The target was a GIY-YIG nuclease family protein from Undibacterium, possibly a single domain of it.

Target sequence: MDRLRKSQLKFAYKMALPPHGLYVIRNLATGACYVDISTNTTSMLNRHRFELVRGNHRCKAMQQDWKQYGDAGFVMEVLQPLEERAEPDFDYAAALAEMLKQWRENNPALVEKLYNS

Starting nanobody, numbered sequentially along the chain: QVQLQESGGGLVQAGGSLRLSCAASGSNTSHSSYTWYRQAPGKQREWVATMTVLGLLKYASSVEGRFTLSRDNAKNTVYLQMNSLKPEDTAVYYCNLWNVYNEYWGQGTQVTVSS

In silico complex, binder last:
Amino acid sequence: MDRLRKSQLKFAYKMALPPHGLYVIRNLATGACYVDISTNTTSMLNRHRFELVRGNHRCKAMQQDWKQYGDAGFVMEVLQPLEERAEPDFDYAAALAEMLKQWRENNPALVEKLYNS
Amino acid sequence: QVQLQESGGGLVQAGGSLRLSCAASGSNTSHSSYTWYRQAPGKQREWVATMTVLGLLKYASSVEGRFTLSRDNAKNTVYLQMNSLKPEDTAVYYCNLWNVYNEYWGQGTQVTVSS
């Protein structure tokens, strides 16, 4: 297992604990991105990739760019995990919504280029 | 917050080499994706290479095989080794970082390749 593979496994192990979070799909060629929250970011990113590969993603602009630039021109990753909470009634939906709101406020130039504005 | 400092640009003859550095400092620099972009006068900014959060390396077709990304974790620095440079590689090179919260840009470093 090469050094790059080892780093990938270490990062994935650290990220496996909290499924909730903010994720991104970035078009590296144009700077456009798709940014959203999910209660399971890994599953959501896998679903996005599956739909883009099949050619039937609901976001038409991103689907069009995927056809033009391919998988090689995109990055899909978790931006910010939401840590698991001990409280059984913790409002994850509200915390995720606040996380997305803060990200948008901090990144106005990227908001102008969002696929999912 | 994060601050990015590019260095290593300069004037070089075609066929030569340069190594660009992007040193990151501040909070939340772990779990970051690093990207190099370049912009020549009168042209749009062009993607060059990316090191993903997981450490995968991606390259634009125009530079693949000539440019190599690497990282020094102790210095929190990403390098772009540029070999077999061509006049069309002349541009300002920008380091871009995405961390768990934000996107950040460096100020850029000029690379000029003379024929």
């Amino acid at each position: 297992m090469d050094r790059l593979r080892k780093s990938q496994l270490k990062f994935a192990y650290k990220m496996a604990l909290p499924p909730h979070g903010l994720y991104v799909i970035r078009n590296l060629a144009t700077g456009a991105c798709y940014v959203d929250i999910s209660t399971n970011t890994t599953s959501m990113l896998n679903r996005h990739r599956f739909e883009l590969v099949r050619g039937n993603h609901r976001c038409k602009a991103m689907q069009q760019d995927w056809k033009q630039y391919g998988d090689a021109g995109f990055v899909m990753e978790v931006l910010q995990p939401l840590e698991e909470r001990a409280e059984p009634d913790f409002d994850y939906a509200a915390a995720l919504a606040e996380m997305l709101k803060q990200w948008r406020e901090n990144n106005p130039a990227l908001v102008e280029k969002l696929y999912n504005s | 917050q994060v601050q990015l400092q590019e260095s290593g640009g300069g004037l070089v003859q075609a066929g030569g080499s340069l190594r660009l550095s992007c040193a990151a400092s501040g909070s939340n620099t772990s779990h970051s994706s690093y990207t190099w972009y370049r912009q020549a006068p009168g042209k749009q900014r062009e993607w060059v290479a990316t090191m993903t959060v997981l450490g995968l390396l991606k390259y634009a077709s125009s530079v693949e095989g000539r440019f190599t990304l690497s990282r020094d974790n102790a210095k929190n620095t990403v390098y772009l080794q540029m070999n077999s440079l061509k006049p069309e590689d002349t541009a300002v090179y920008y380091c871009n970082l995405w961390n768990v919260y934000n996107e950040y840009w460096g100020q850029g470093t000029q690379v000029t390749v003379s024929s």

None of these binders was made or assayed; all structures and effects on binding are computed predictions.

W98S in the binder was predicted to weaken binding to the target greatly. W98, in CDR3, had rested against the target's strand residues V24, R26 and L79 and its helix residue L110. With serine there, no reliable pose emerged, so new contacts could not be assigned. A small polar side chain probably could not cover this largely hydrophobic patch. The starting design remained the current lead.

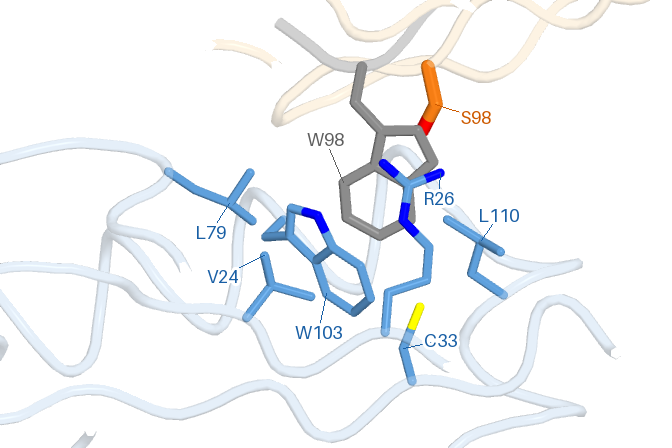
W98S beside target V24, R26, L79 and L110, with the old side chain gray, the new one orange and target residues blue. These views use one predicted model apiece and draw its polar contacts as dashes; some don't hold up in repeat predictions, and the text doesn't count them.

V53L was flagged for a large predicted gain in affinity. In CDR2, V53 had lain against target E77 and hydrogen-bonded to it through the backbone. Leucine kept both interactions and also reached target L79. The pose shifted, with binder T52 gaining a hydrogen bond to target E77 and binder K58 meeting target A72. The longer aliphatic side chain seemed to seat the loop better along the strand. This variant became the current lead.

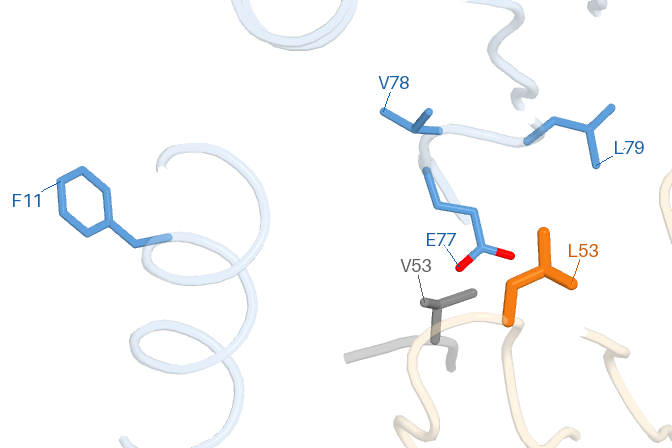
V53L with target F11, E77, V78 and L79.

The L53Y form of the binder was modelled to grip the target far less tightly. Tyrosine touched target E77 and V78 and hydrogen-bonded to the V78 backbone, but gave up leucine's contact with L79 and its backbone bond to E77. Binder S33 also lost its hydrogen bond to target R26. The rigid ring probably fitted poorly, and leucine stayed.

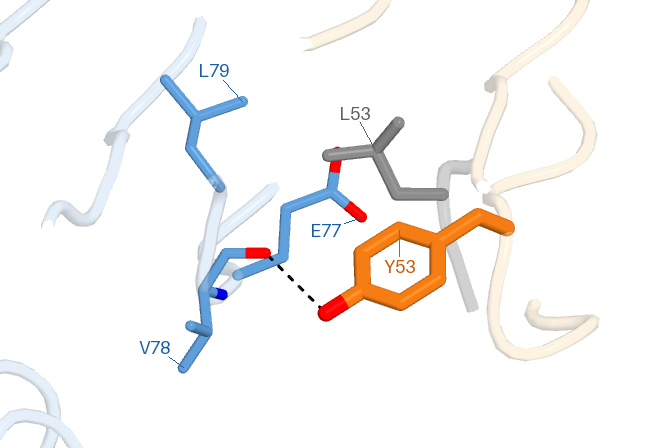
L53Y with target E77, V78 and L79.

With L53M, the binder's predicted affinity stood about level with the current lead's. Methionine reproduced the backbone bond to target E77 and the contacts with E77 and L79, although binder T52 lost its hydrogen bond to E77. A flexible, nonpolar side chain of roughly leucine's size apparently sufficed. With no clear gain, leucine was retained.

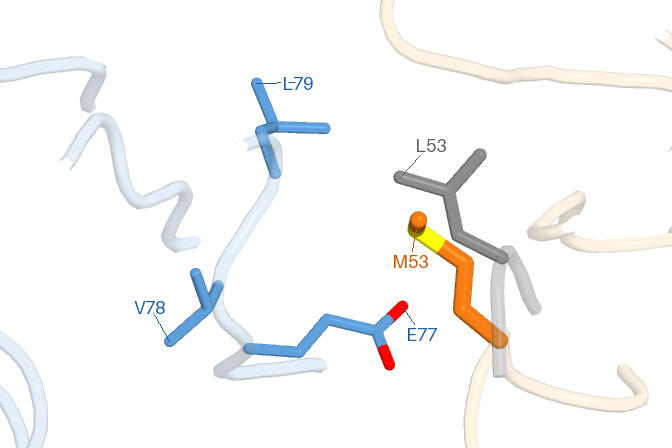
L53M with target E77, V78 and L79.

The E103K variant was expected to show weaker binding than the current lead. Binder E103, in CDR3, had leaned on target L110, whereas lysine only grazed it, and binder K58 lost contact with target A72. Besides the poorer packing, the charge reversal may have been unwelcome near target K113, on the same helical stretch as L110. The mutation was dropped.

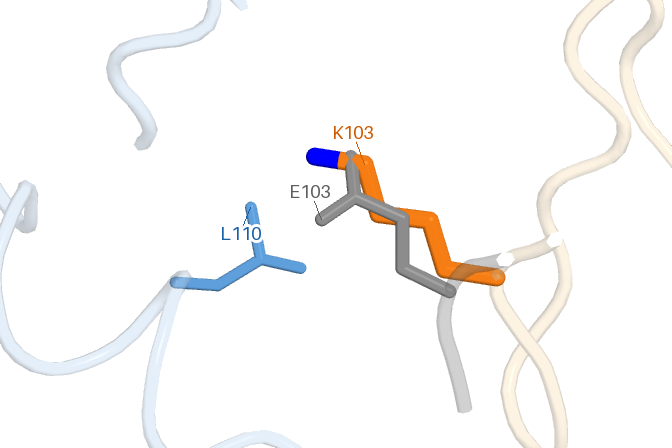
E103K with target L110.

The T52S variant, set against the current lead, was a stronger binder in the prediction. Serine preserved threonine's contact with target V75 and its hydrogen bond to E77. Elsewhere, binder W47, in the framework, gained contact with target G73, and binder K58 with V75. Removing a methyl group while keeping the hydroxyl may have let the surrounding residues settle closer. T52S was carried forward.

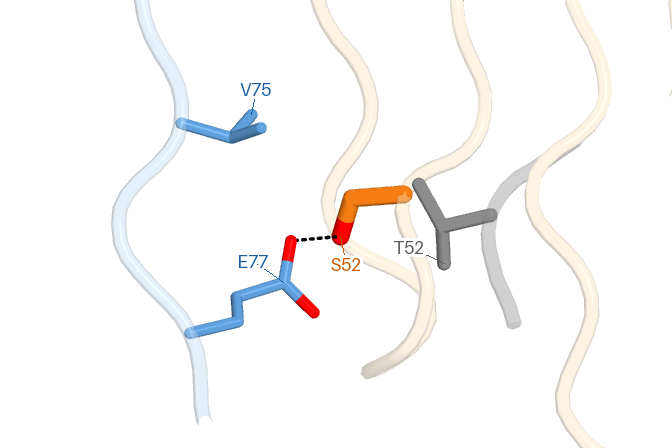
T52S with target V75 and E77.

N102G in the binder was computed to strengthen binding. Both asparagine and glycine at this CDR3 position only brushed the target's loop residue N107, so the contacts did not explain the gain. Glycine allows backbone angles that other residues disfavor, which could have eased the turn of CDR3. The mutation joined the current lead.

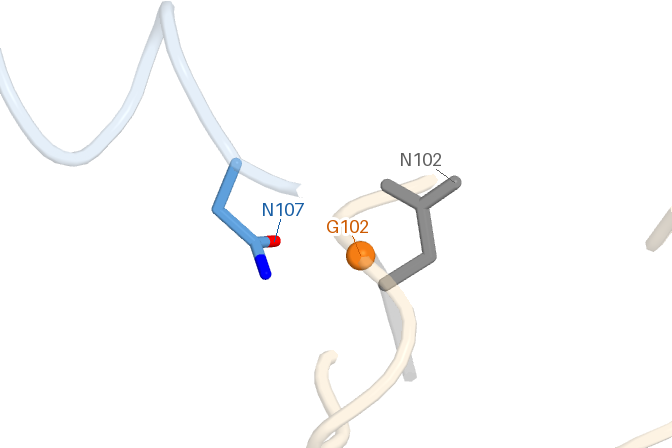
N102G with target N107.

L53Y, now on the background carrying S52 and G102, was flagged for a large predicted loss of affinity. Tyrosine again lay against target E77 and V78, forfeiting the L79 contact and the backbone bond to E77. Binder K58 gained a salt bridge with target D71, but binder S52 came away from V75. The same result on two backgrounds suggested a poor fit of the ring itself, and leucine was kept.

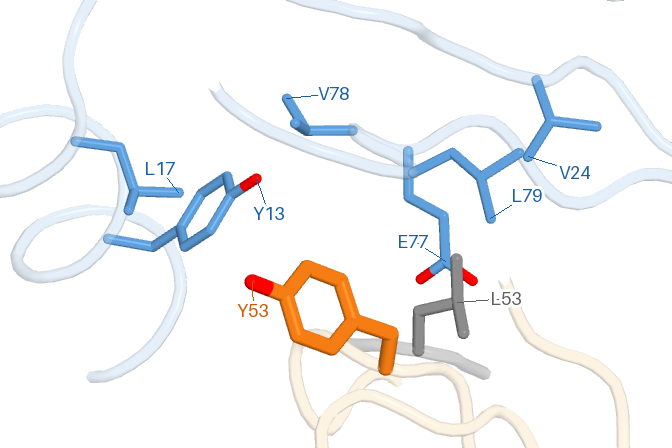
L53Y with target Y13, L17, V24, E77, V78 and L79.

The S52H+L56W+K58L form was predicted to hold the target much more loosely. All three mutations lay in CDR2. H52 contacted target V75 and E77, trading serine's hydrogen bond to E77 for one to the M76 backbone. L56 had scarcely reached target K10, while W56 met Q8 and A12. K58 had touched target L28 and V75 and bonded to the backbones of D71 and F74; L58, with no amino group to donate such bonds, contacted R5 instead.

Binder S33 gained a hydrogen bond to target E77, but binder W47 lost target A29, binder L53 lost L79, and binder L54 lost its backbone bond to E77. The loop appeared to have been displaced, though no single mutation could be blamed. None was kept.

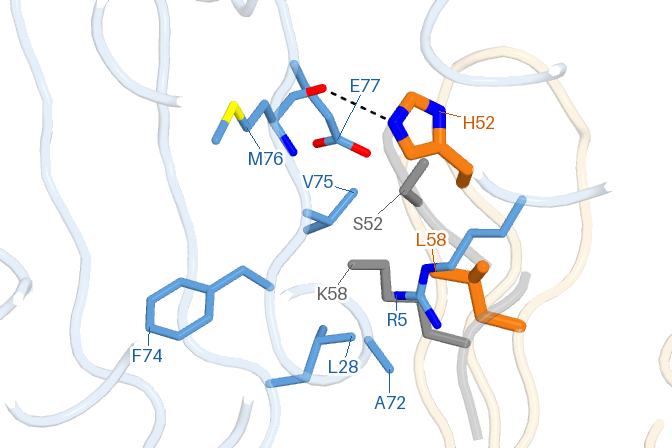
K58L and S52H with target R5, L28, A72, F74, V75, M76 and E77.

With S52L, the binder fell far below the current lead in computed affinity. Leucine touched target V75 and E77 but could not replace serine's hydrogen bond. Binder L54 lost both its packing and its backbone bond with E77, and binder W47 lost target A29. Together with T52S, this suggested that the position had little spare room and suited a small hydroxyl side chain. Serine stayed.

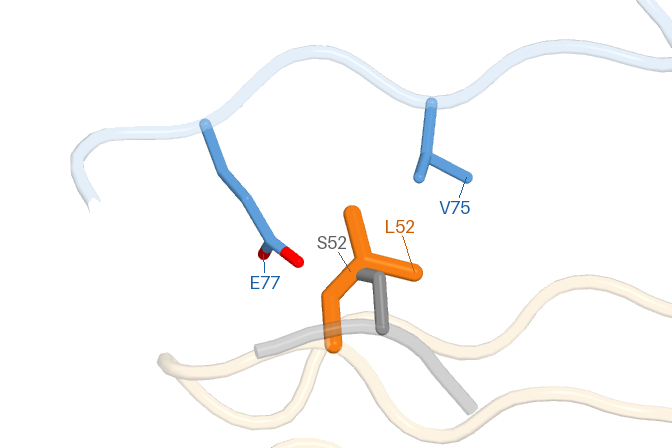
S52L with target V75 and E77.

The L54K+W98F+V100Y variant was expected to bind more strongly than the current lead. In CDR2, K54 kept leucine's packing and backbone bond with target E77 but no longer touched Y13. In CDR3, F98 retained tryptophan's contacts with target V24, R26, L79 and L110 and added C33. V100 had touched target L79 and Q80, with a backbone bond to N107. Y100 kept L79 and Q80, extended to target L22, M99 and W103, and made its backbone bond to W103 instead.

The tyrosine ring thus spanned hydrophobic residues from both strands and helix. That was a plausible source of the gain, but the mutations were not tried separately. All three were carried forward.

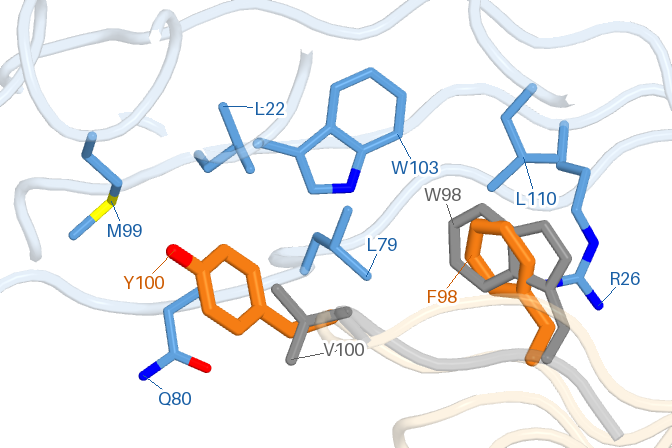
W98F and V100Y with target L22, R26, L79, Q80, M99, W103 and L110.

The S33R variant, compared with the current lead, was a weaker binder as modelled. S33, in CDR1, had hydrogen-bonded to target R26. Arginine lay against target R26 and V75 and formed a salt bridge with E77, but brought its positive charge close to that of R26. Binder E103 gained a salt bridge with R26, and binder Y100 a bond to the target M99 backbone. However, binder S52 lost both V75 and E77, and binder W47 lost A29. Repulsion and crowding probably outweighed the additions, and serine was retained.

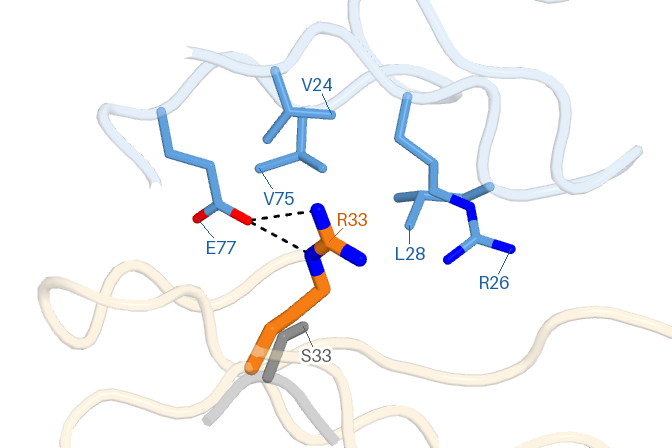
S33R with target V24, R26, L28, V75 and E77.

S33V+S52D+Y101I in the binder was predicted to weaken binding. V33 lacked the hydroxyl for the bond to target R26 and only skimmed E77. D52 lost target V75 and placed a negative charge beside E77, where serine had made a hydrogen bond. In CDR3, I101 formed a backbone bond to target N107, which tyrosine had hardly touched.

Salt bridges appeared from binder K54 to target E77 and from binder E103 to R26, while K54's backbone bond to E77 disappeared, as did the contacts of binder W47 with A29 and binder L53 with L79. Losing both serines was a likely cost, though the effects could not be separated. The set was discarded.

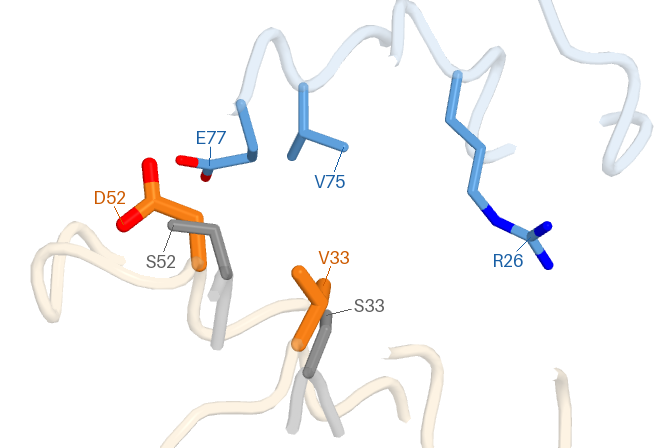
S52D and S33V with target R26, V75 and E77.

S52D+F98T+E103D was flagged for a predicted drop in affinity. D52 again faced the like charge of target E77. T98 gave up phenylalanine's broad hydrophobic contact, leaving only a faint touch on target R26. D103 still met target L110 and added a backbone bond to N107, but lacked the salt bridge that the longer glutamate made with K113 in the current lead. Binder Y100 gained hydrogen bonds to target M99 and N107, while binder K54 left E77 and binder W47 left A29. Any of the three mutations could have contributed, and none was adopted.

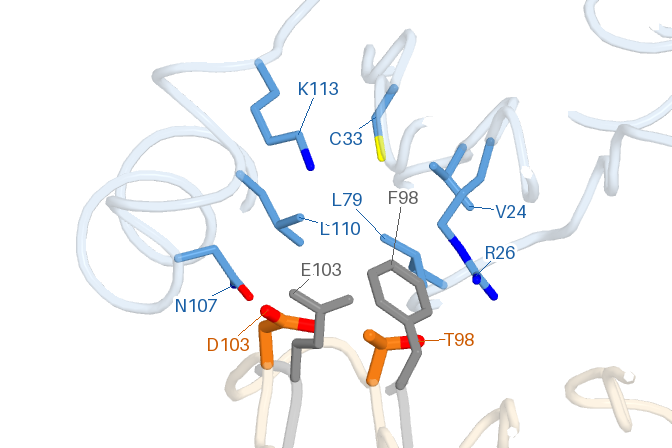
F98T and E103D with target V24, R26, C33, L79, N107, L110 and K113.

The Y101F form was computed to grip the target about as tightly as the current lead. Either ring made only marginal contact with target N107, so the hydroxyl seemed to matter little. Tyrosine was left in place.

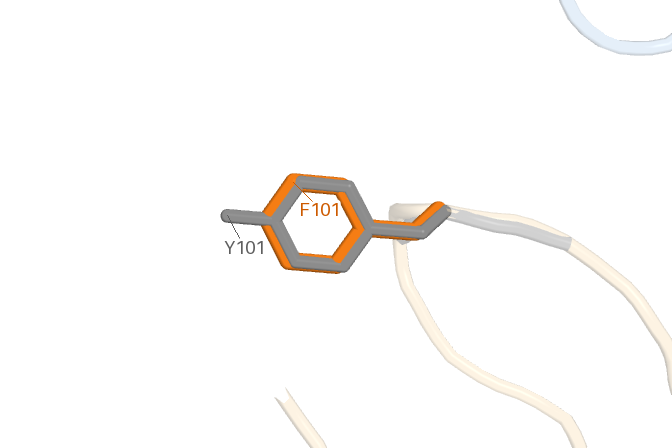
Y101F, with no target residue close enough to be drawn.

With K54R, the binder ranked alongside the current lead in predicted binding. Arginine kept the backbone bond to target E77 and replaced lysine's packing against it with a salt bridge. An ion pair must repay the cost of shedding water, which may explain why no clear benefit followed. Lysine stayed.

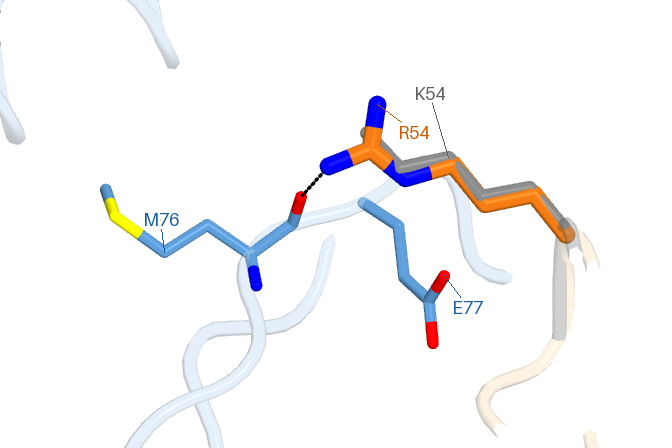
K54R with target M76 and E77.

The best design overall carried T52S+V53L+L54K+W98F+V100Y+N102G. It was predicted to bind far better than the starting nanobody, with a confidently modelled interface.

Final sequence: QVQLQESGGGLVQAGGSLRLSCAASGSNTSHSSYTWYRQAPGKQREWVATMSLKGLLKYASSVEGRFTLSRDNAKNTVYLQMNSLKPEDTAVYYCNLFNYYGEYWGQGTQVTVSS

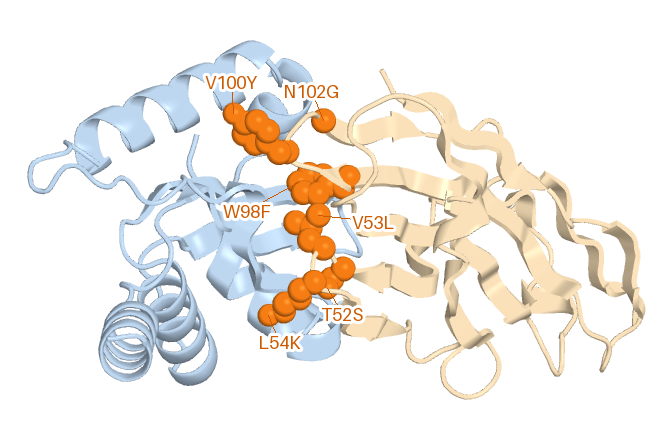
The whole final complex, with the target pale blue, the binder pale orange and side chains that differ from the start as orange spheres.

For this target, the predictions favored a close fit of CDR2 along the strand from V75 to L79. That meant a small hydroxyl side chain at binder position 52 to bond with target E77, leucine or methionine at 53 to reach L79, and backbone bonds from 53 and 54 to E77. Lysine and arginine served equally at 54. Binder S33 bonded to target R26 and binder K58 to the backbones of D71 and F74, while binder Y37, W47 and T50 gathered around target L28.

In CDR3, the predictions favored an aromatic residue at 98 over target V24, R26, L79 and L110, glycine at 102, and glutamate at 103 near target L110 and K113. Tyrosine at 100 covered target L22, M99 and W103, although its benefit was seen only in combination. They disfavored bulk at 52, tyrosine at 53, positive charge at 33 or 103, and a small polar residue at 98; aspartate at 52 appeared only in variants predicted to be weaker. New salt bridges did not rescue variants that disturbed the packing and hydrogen bonds around target E77.